# Designing a minibinder for a hemerythrin-like protein

The target is a hemerythrin-like domain-containing protein from a Planctomycetota bacterium, possibly just one domain of it.

Target sequence: MKFINEIDLILHELSENNLNYEDKAFKSKFELLDDLFLKQFMGENLLLLNEMTADCMNHKMDHDVMSNRLIKFKREVGESHEKRVHIVSEIQSWLINHVENFHS

The binder begins as a helical protein of 76 residues.

Starting sequence: MTKKEKQEEIEELIDEFVDDFKKEKKKFLKDADEDEADEVAEIFRGSFKNMQEELVKEVKKKGLLPDEEEEEEEER

Co-folded model of the target and the binder:
């Protein structure tokens, strides 16, 4: 879970400064978040795909869910400030549940 | 090679693969309009899976995964 703390810090920063960020600055920070999630999922998936237990497959499937959502979120954060708030909150909720379910 | 050194090489490979993926995504999105961008994003969803499989193959080829003998002794 090398990048989880860094991901958490970025999500916190986006949540607290959501209305203060210019669109370009917000999108740049969101791109960094997307990069860290990709790196985190690839690193974890190396071990999960090597084990292939049912729990490992559920863990990887949860990565796939967020990876797919991030593609759509990246477009949607440019649509309105209200969507930015909802997207950051949804990602934070996903992360809390994911860590509790698979990284406790 | 130590466990830490293997992990550092894995992280370097991950960085390289992610950078390559980003370049491909950016190149296609730069040329696409907004409607086409959604279709390209769907294609890259499948490309992420392929990139993961290629990374696993390269990591195994280089012998960078944890030693299974150590895991087997502990759990079996």
């Amino acid at each position: 879970m090398k990048f989880i703390n860094e991901i958490d810090l970025i999500l916190h920063e986006l949540s607290e400064n959501n209305l203060n960020y210019e669109d370009k600055a917000f999108k740049s920070k969101f791109e960094l978040l997307d990069d860290l999630f990709l790196k985190q999922f690839m690193g974890e998936n190396l071990l999960l795909l090597n084990e292939m237990t049912a729990d490992c497959m559920n863990h990887k499937m949860d990565h796939d869910v967020m990876s797919n959502r991030l593609i759509k979120f990246k477009r949607e954060v440019g649509e309105s400030h209200e969507k930015r708030v909802h997207i950051v909150s949804e990602i934070q909720s996903w992360l809390i549940n994911h860590v509790e379910n698979f990284h406790s | 090679m130590t466990k830490k050194e293997k992990q550092e090489e894995i992280e370097e490979l991950i960085d390289e693969f992610v950078d390559d993926f980003k370049k491909e995504k950016k190149k296609f999105l730069k040329d696409a309009d907004e409607d086409e961008a959604d279709e390209v994003a769907e294609i890259f969803r499948g490309s992420f899976k392929n990139m993961q499989e290629e990374l696993v193959k390269e990591v195994k080829k280089k012998g960078l995964l944890p030693d299974e003998e150590e895991e087997e002794e502990e759990e079996r």

The site is mostly helical. It combines the target's hydrophobic L38, F41, M42, L46, L49 and I71 with polar N45 and N68 and charged residues such as D34, D35, K39 and K74. The binder meets it mainly through helices 1 and 2.

All structures and binding outcomes here are computed, with no experiment behind them. Each variant is compared with the parent sequence, the best design so far. Edits always refer to binder residues.

## V59I

V59, in helix 2, rests against the target's L46. The V59I variant is predicted to bind less strongly than the parent sequence. It yields no reliable bound structure, so we can only suggest that isoleucine's extra carbon crowds this contact.

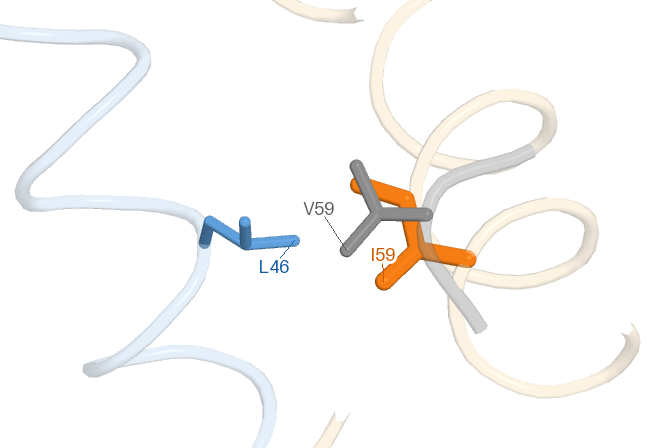
V59I beside target L46, with the old side chain gray, the new one orange and target residues blue. In every panel, a dashed line is a polar contact in that particular model; the text counts only contacts that most of the models share.

## I14V

I14, in helix 1, lies against the target's M42. I14V leaves a weaker predicted binder. Its placement is uncertain, but the shorter valine may cover the methionine less completely.

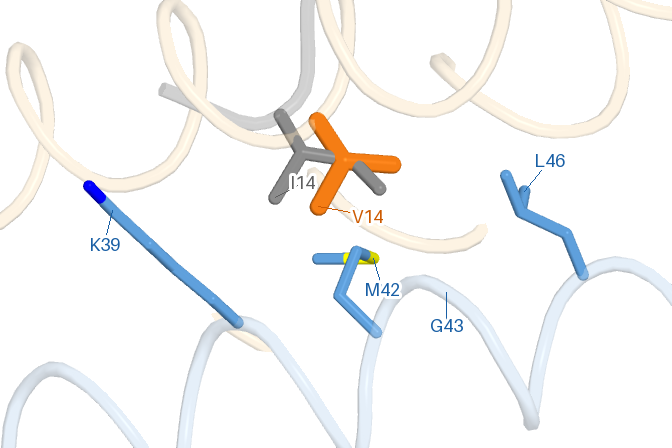
I14V with target K39, M42, G43 and L46.

## V18E and D38E

V18, in helix 1, touches the target's L38 and K39, while the binder's D38, in helix 2, has no consistent partner. Together the edits bring a large loss of predicted affinity, and no trustworthy complex emerges. Placing a charge against leucine could be costly even with a lysine nearby, though neither edit is tested alone.

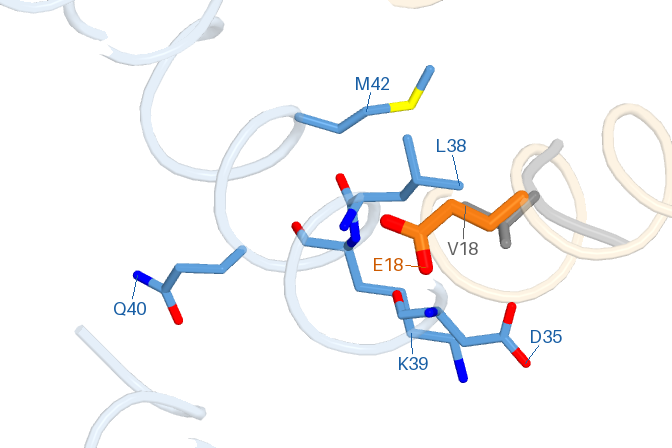
V18E laid onto the parent's pose, with target D35, L38, K39, Q40 and M42.

## Q52Y

Q52, in helix 2, hydrogen-bonds to the backbone of the target's M42 and contacts that residue, N45 and L49. With Q52Y, predicted affinity worsens sharply. The binding geometry is unresolved; a bulky, rigid ring may be unable to reproduce the amide's fit.

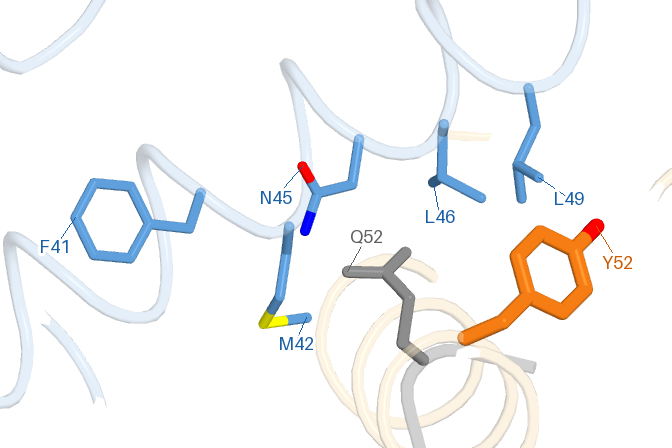
Q52Y with target F41, M42, N45, L46 and L49.

## A41V

A41, in helix 2, only grazes the target's I71. A41V leaves predicted binding essentially where it was. Valine does make fuller contact with I71, but this brings no clear benefit, and alanine stays.

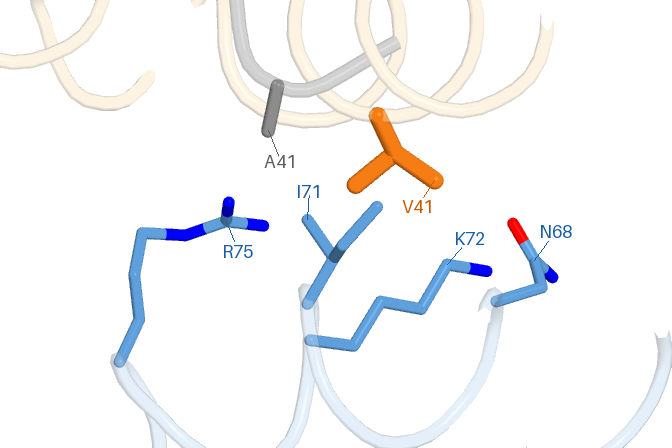
A41V with target N68, I71, K72 and R75.

## V56I

V56, in helix 2, sits against the target's L46. The modelled interaction of the V56I variant loses strength relative to the parent sequence. No dependable pose is available to explain this, although the spot may be sensitive to side-chain shape.

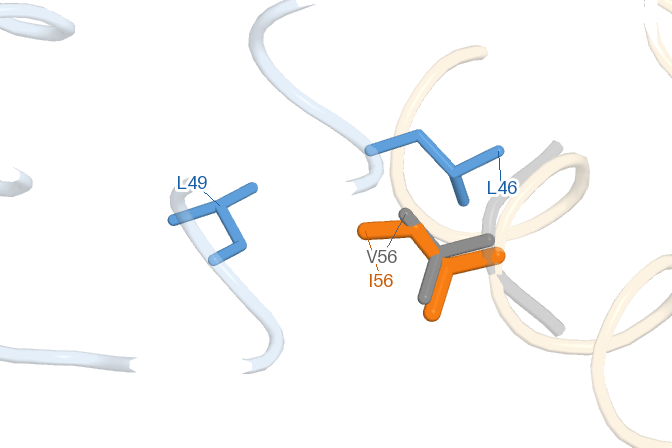
V56I with target L46 and L49.

## R45T

R45, in helix 2, lies against the target's N68 and hydrogen-bonds to it. R45T makes a stronger predicted binder and becomes the parent sequence. Threonine keeps a hydrogen bond to N68, and the binder's V56 now reaches the target's L49. Perhaps a short polar side chain provides the bond with less flexibility to give up, while letting the helix settle differently.

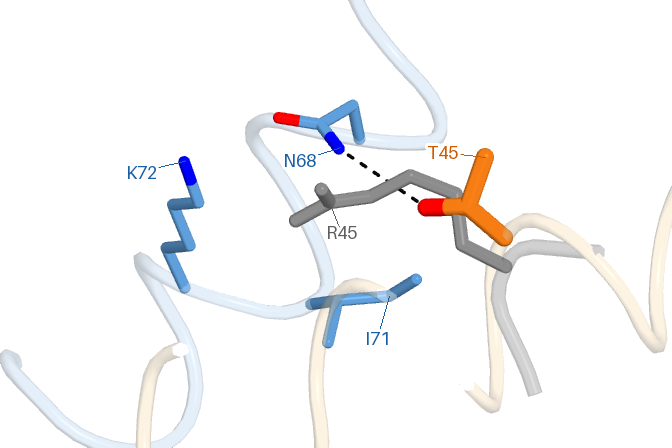
R45T with target N68, I71 and K72.

## L55Q

L55, in helix 2, nestles against the target's M42 and L46. L55Q brings a large drop in predicted affinity. The variant cannot be placed with confidence. A likely cause is that glutamine's amide would give up water without finding hydrogen-bond partners on these nonpolar side chains.

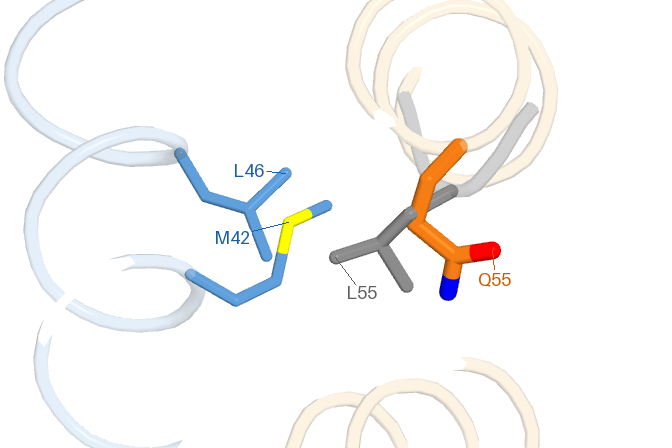
L55Q with target M42 and L46.

## E11Y and Q52L

E11, in helix 1, touches the target's K2 and forms a salt bridge with it; the binder's Q52 now leans on the target's N45. With both edits, expected affinity worsens greatly, and the bound arrangement is uncertain. Tyrosine cannot make the salt bridge and leucine lacks an amide, so either edit, or both, could be responsible.

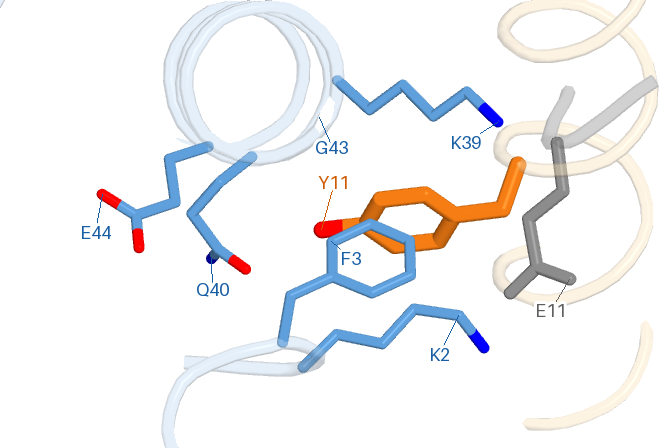
E11Y with target K2, F3, K39, Q40, G43 and E44.

## E70W

E70, in helix 3, brushes the target's N50 and E51. E70W barely moves predicted binding and is not kept. Tryptophan settles against the target's L49 and N50, suggesting that extra contact at this edge adds little.

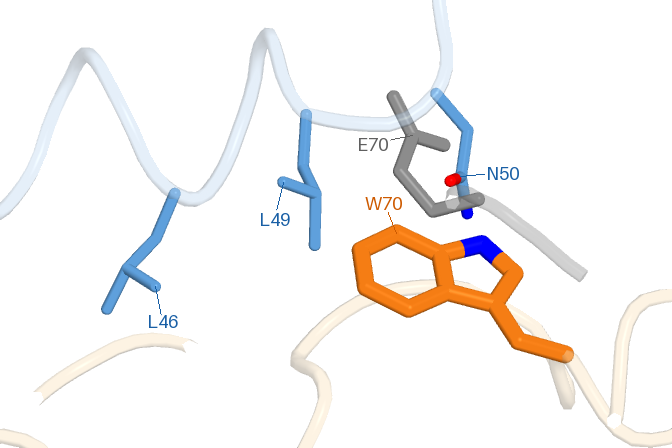
E70W with target L46, L49 and N50, the old binder laid onto the new pose.

## M51F and V56P

In helix 2, M51 contacts the target's M42 and V56 contacts its L49. This variant's predicted interaction is weaker than the parent's. F51 still meets M42, and P56 touches the target's L46 and L49. However, the binder's Q52 loses target N45 and its L55 loses target L46. Proline lacks the backbone hydrogen that helices use for bonding and may distort helix 2, but the larger phenylalanine could also contribute.

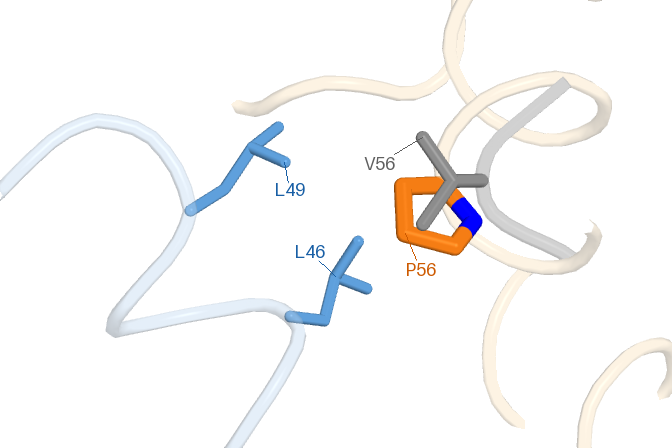
V56P with target L46 and L49.

## I10A and D20L

In helix 1, I10 now only skims the target's L46, and D20 makes no lasting contact. The pair leaves a weaker predicted binder. Neither new residue engages the target steadily. The binder's V18 picks up target M42, and its V56 and L65 pick up target L46, while I14 loses target K39 and L55 loses target L46. This reshuffling does not clearly explain the result or single out either edit.

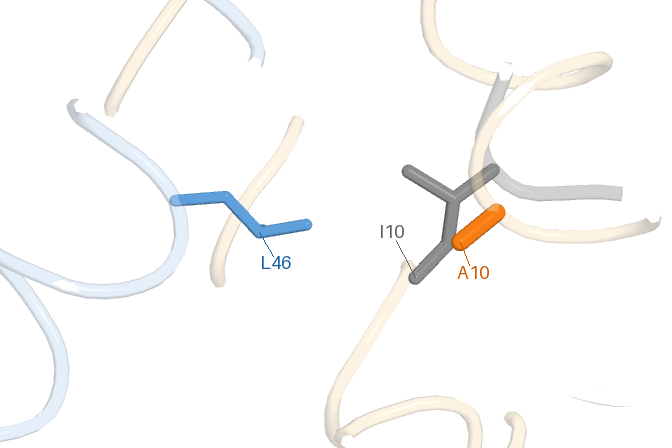
I10A with target L46.

## E71D

E71, in helix 3, has no regular contact with the target. E71D gives about the same predicted affinity and is not adopted. Aspartate also makes no steady contact and preserves the charge, so probably little changes at the interface.

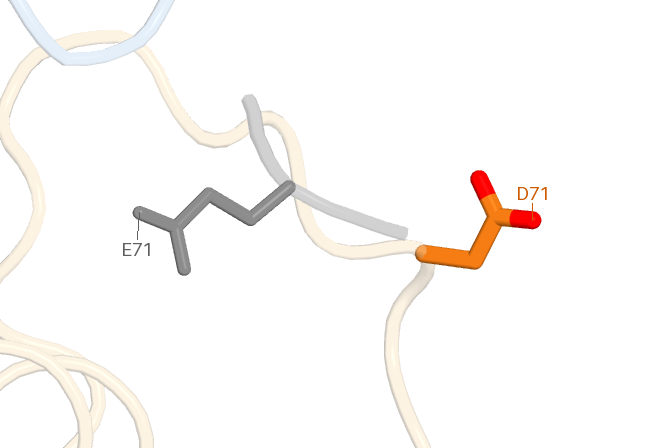
E71D, the old binder laid onto the new pose, with no target residue close enough to draw.

## K25R

K25, in helix 1, forms a salt bridge with the target's D34 and sits near its similarly charged K74. With K25R, predicted affinity improves greatly, and the variant becomes the parent sequence.

Arginine keeps the bridge, remains near K74 and adds contact with the target's I71. Its longer reach and flat guanidinium group plausibly let it serve a charged and a nonpolar neighbor at once. The binder's D15 and K22 also gain packing against target K39 and L38, respectively. These gains apparently outweigh some costs: binder D19 approaches the like-charged target D35, E11 loses packing with target K2, and L55 with target L46.

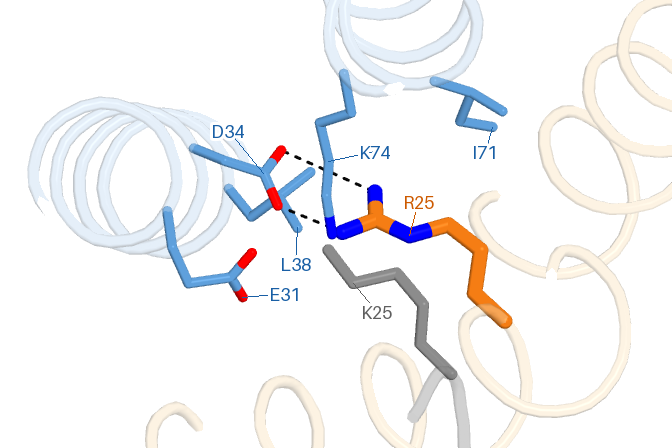
K25R with target E31, D34, L38, I71 and K74.

## D15A and Q52N

D15, in helix 1, lies against the target's K39 and makes a salt bridge with it. The binder's Q52 touches the target's M42 and N45. The two edits push predicted binding upward, and both enter the parent sequence.

A15 gives up the bridge and hardly reaches K39, while N52 both contacts and hydrogen-bonds to target N45. The binder's F17 gains target M42, and its F48 gains target S67. A shorter amide may fit position 52 better, and alanine may stabilize helix 1, but their contributions cannot be separated.

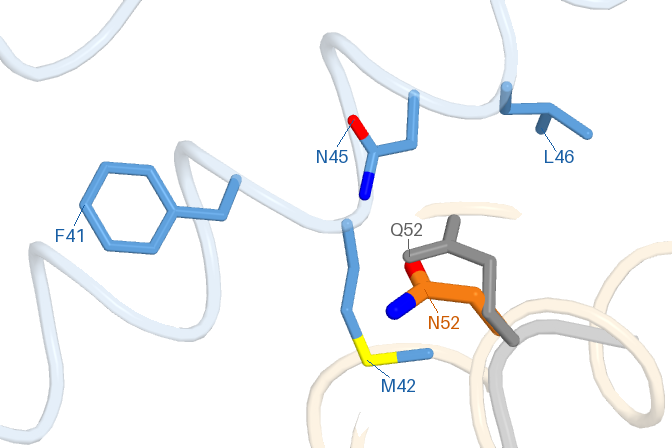
Q52N with target F41, M42, N45 and L46.

## E73G

E73, in helix 3, has no consistent target partner. The E73G variant roughly keeps the parent's predicted binding strength and is not carried forward. Glycine makes no steady contact either, so its tendency to loosen helices may matter little here.

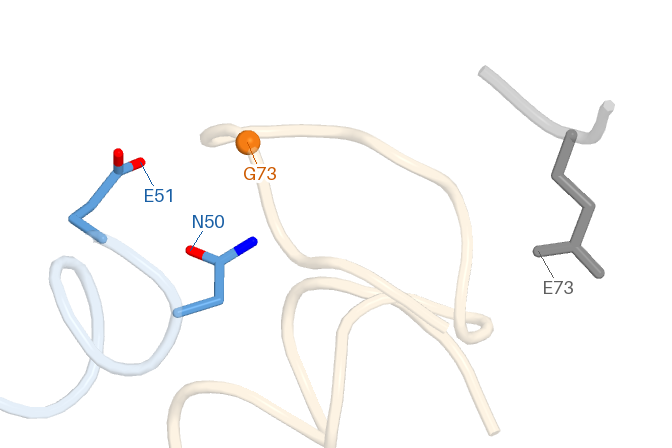
E73G with target N50 and E51, the old binder laid onto the new pose.

## E71L and R76N

Neither E71, in helix 3, nor R76, at the binder's C-terminus, holds a contact with the target. The edits leave an about equally good predicted binder and are not retained. The replacements likewise stay unengaged, which probably explains why removing these charges has so little effect.

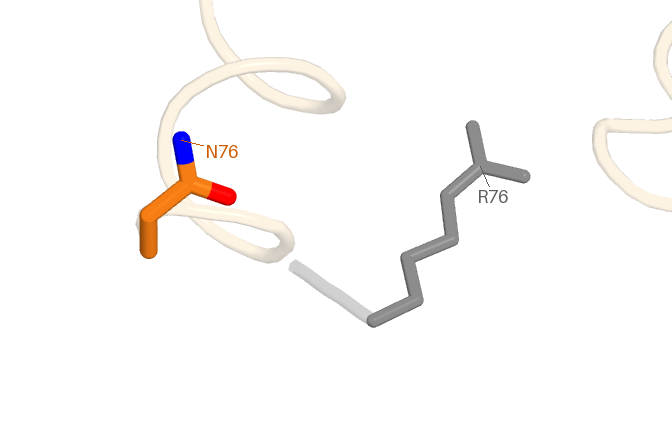
R76N, the old binder laid onto the new pose, with no target residue close enough to draw.

## What the target wants from a binder

The best design carries D15A, K25R, R45T and Q52N. Its interface is modelled with confidence, and it is predicted to bind far better than the starting design.

Final sequence: MTKKEKQEEIEELIAEFVDDFKKERKKFLKDADEDEADEVAEIFTGSFKNMNEELVKEVKKKGLLPDEEEEEEEER

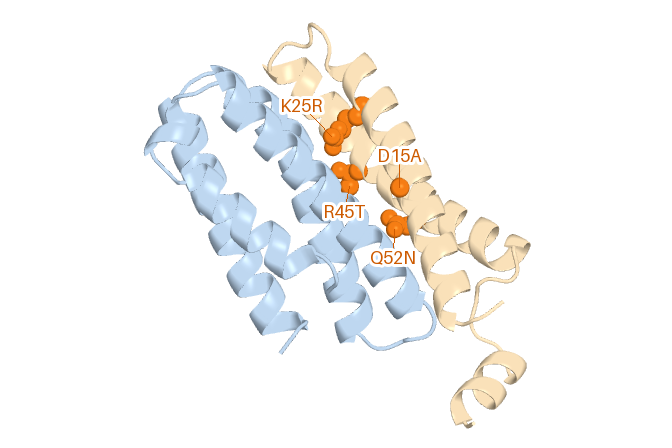
The final complex, with the target pale blue, the binder pale orange and side chains that differ from the start as orange spheres.

The predictions favor a closely fitted hydrophobic center. The binder's I14, F17, V18, F21, F48, M51 and L55 cover the target's L38 and M42, while I10, L55, V56 and V59 meet its L46 and L49. Size appears to matter: shortening I14 or enlarging V56 or V59 by one carbon lowers predicted binding.

Around that center, the predictions favor arginine at binder position 25, spanning target D34 and I71, and threonine at 45, hydrogen-bonding to target N68. Asparagine at 52 bonds to target N45, though its benefit is seen only together with alanine at 15. The final model also has salt bridges from binder E11, K22, D38 and K49 to target K2, E31/D35, K72 and D64, respectively, none tested in isolation.

The predictions argue against a polar residue at binder position 55 or tyrosine at 52. With less certainty, since these came in pairs, they discourage a charge at 18, leucine at 52 and proline at 56. Added bulk at 41 and the edits near the C-terminus offer no clear predicted gain.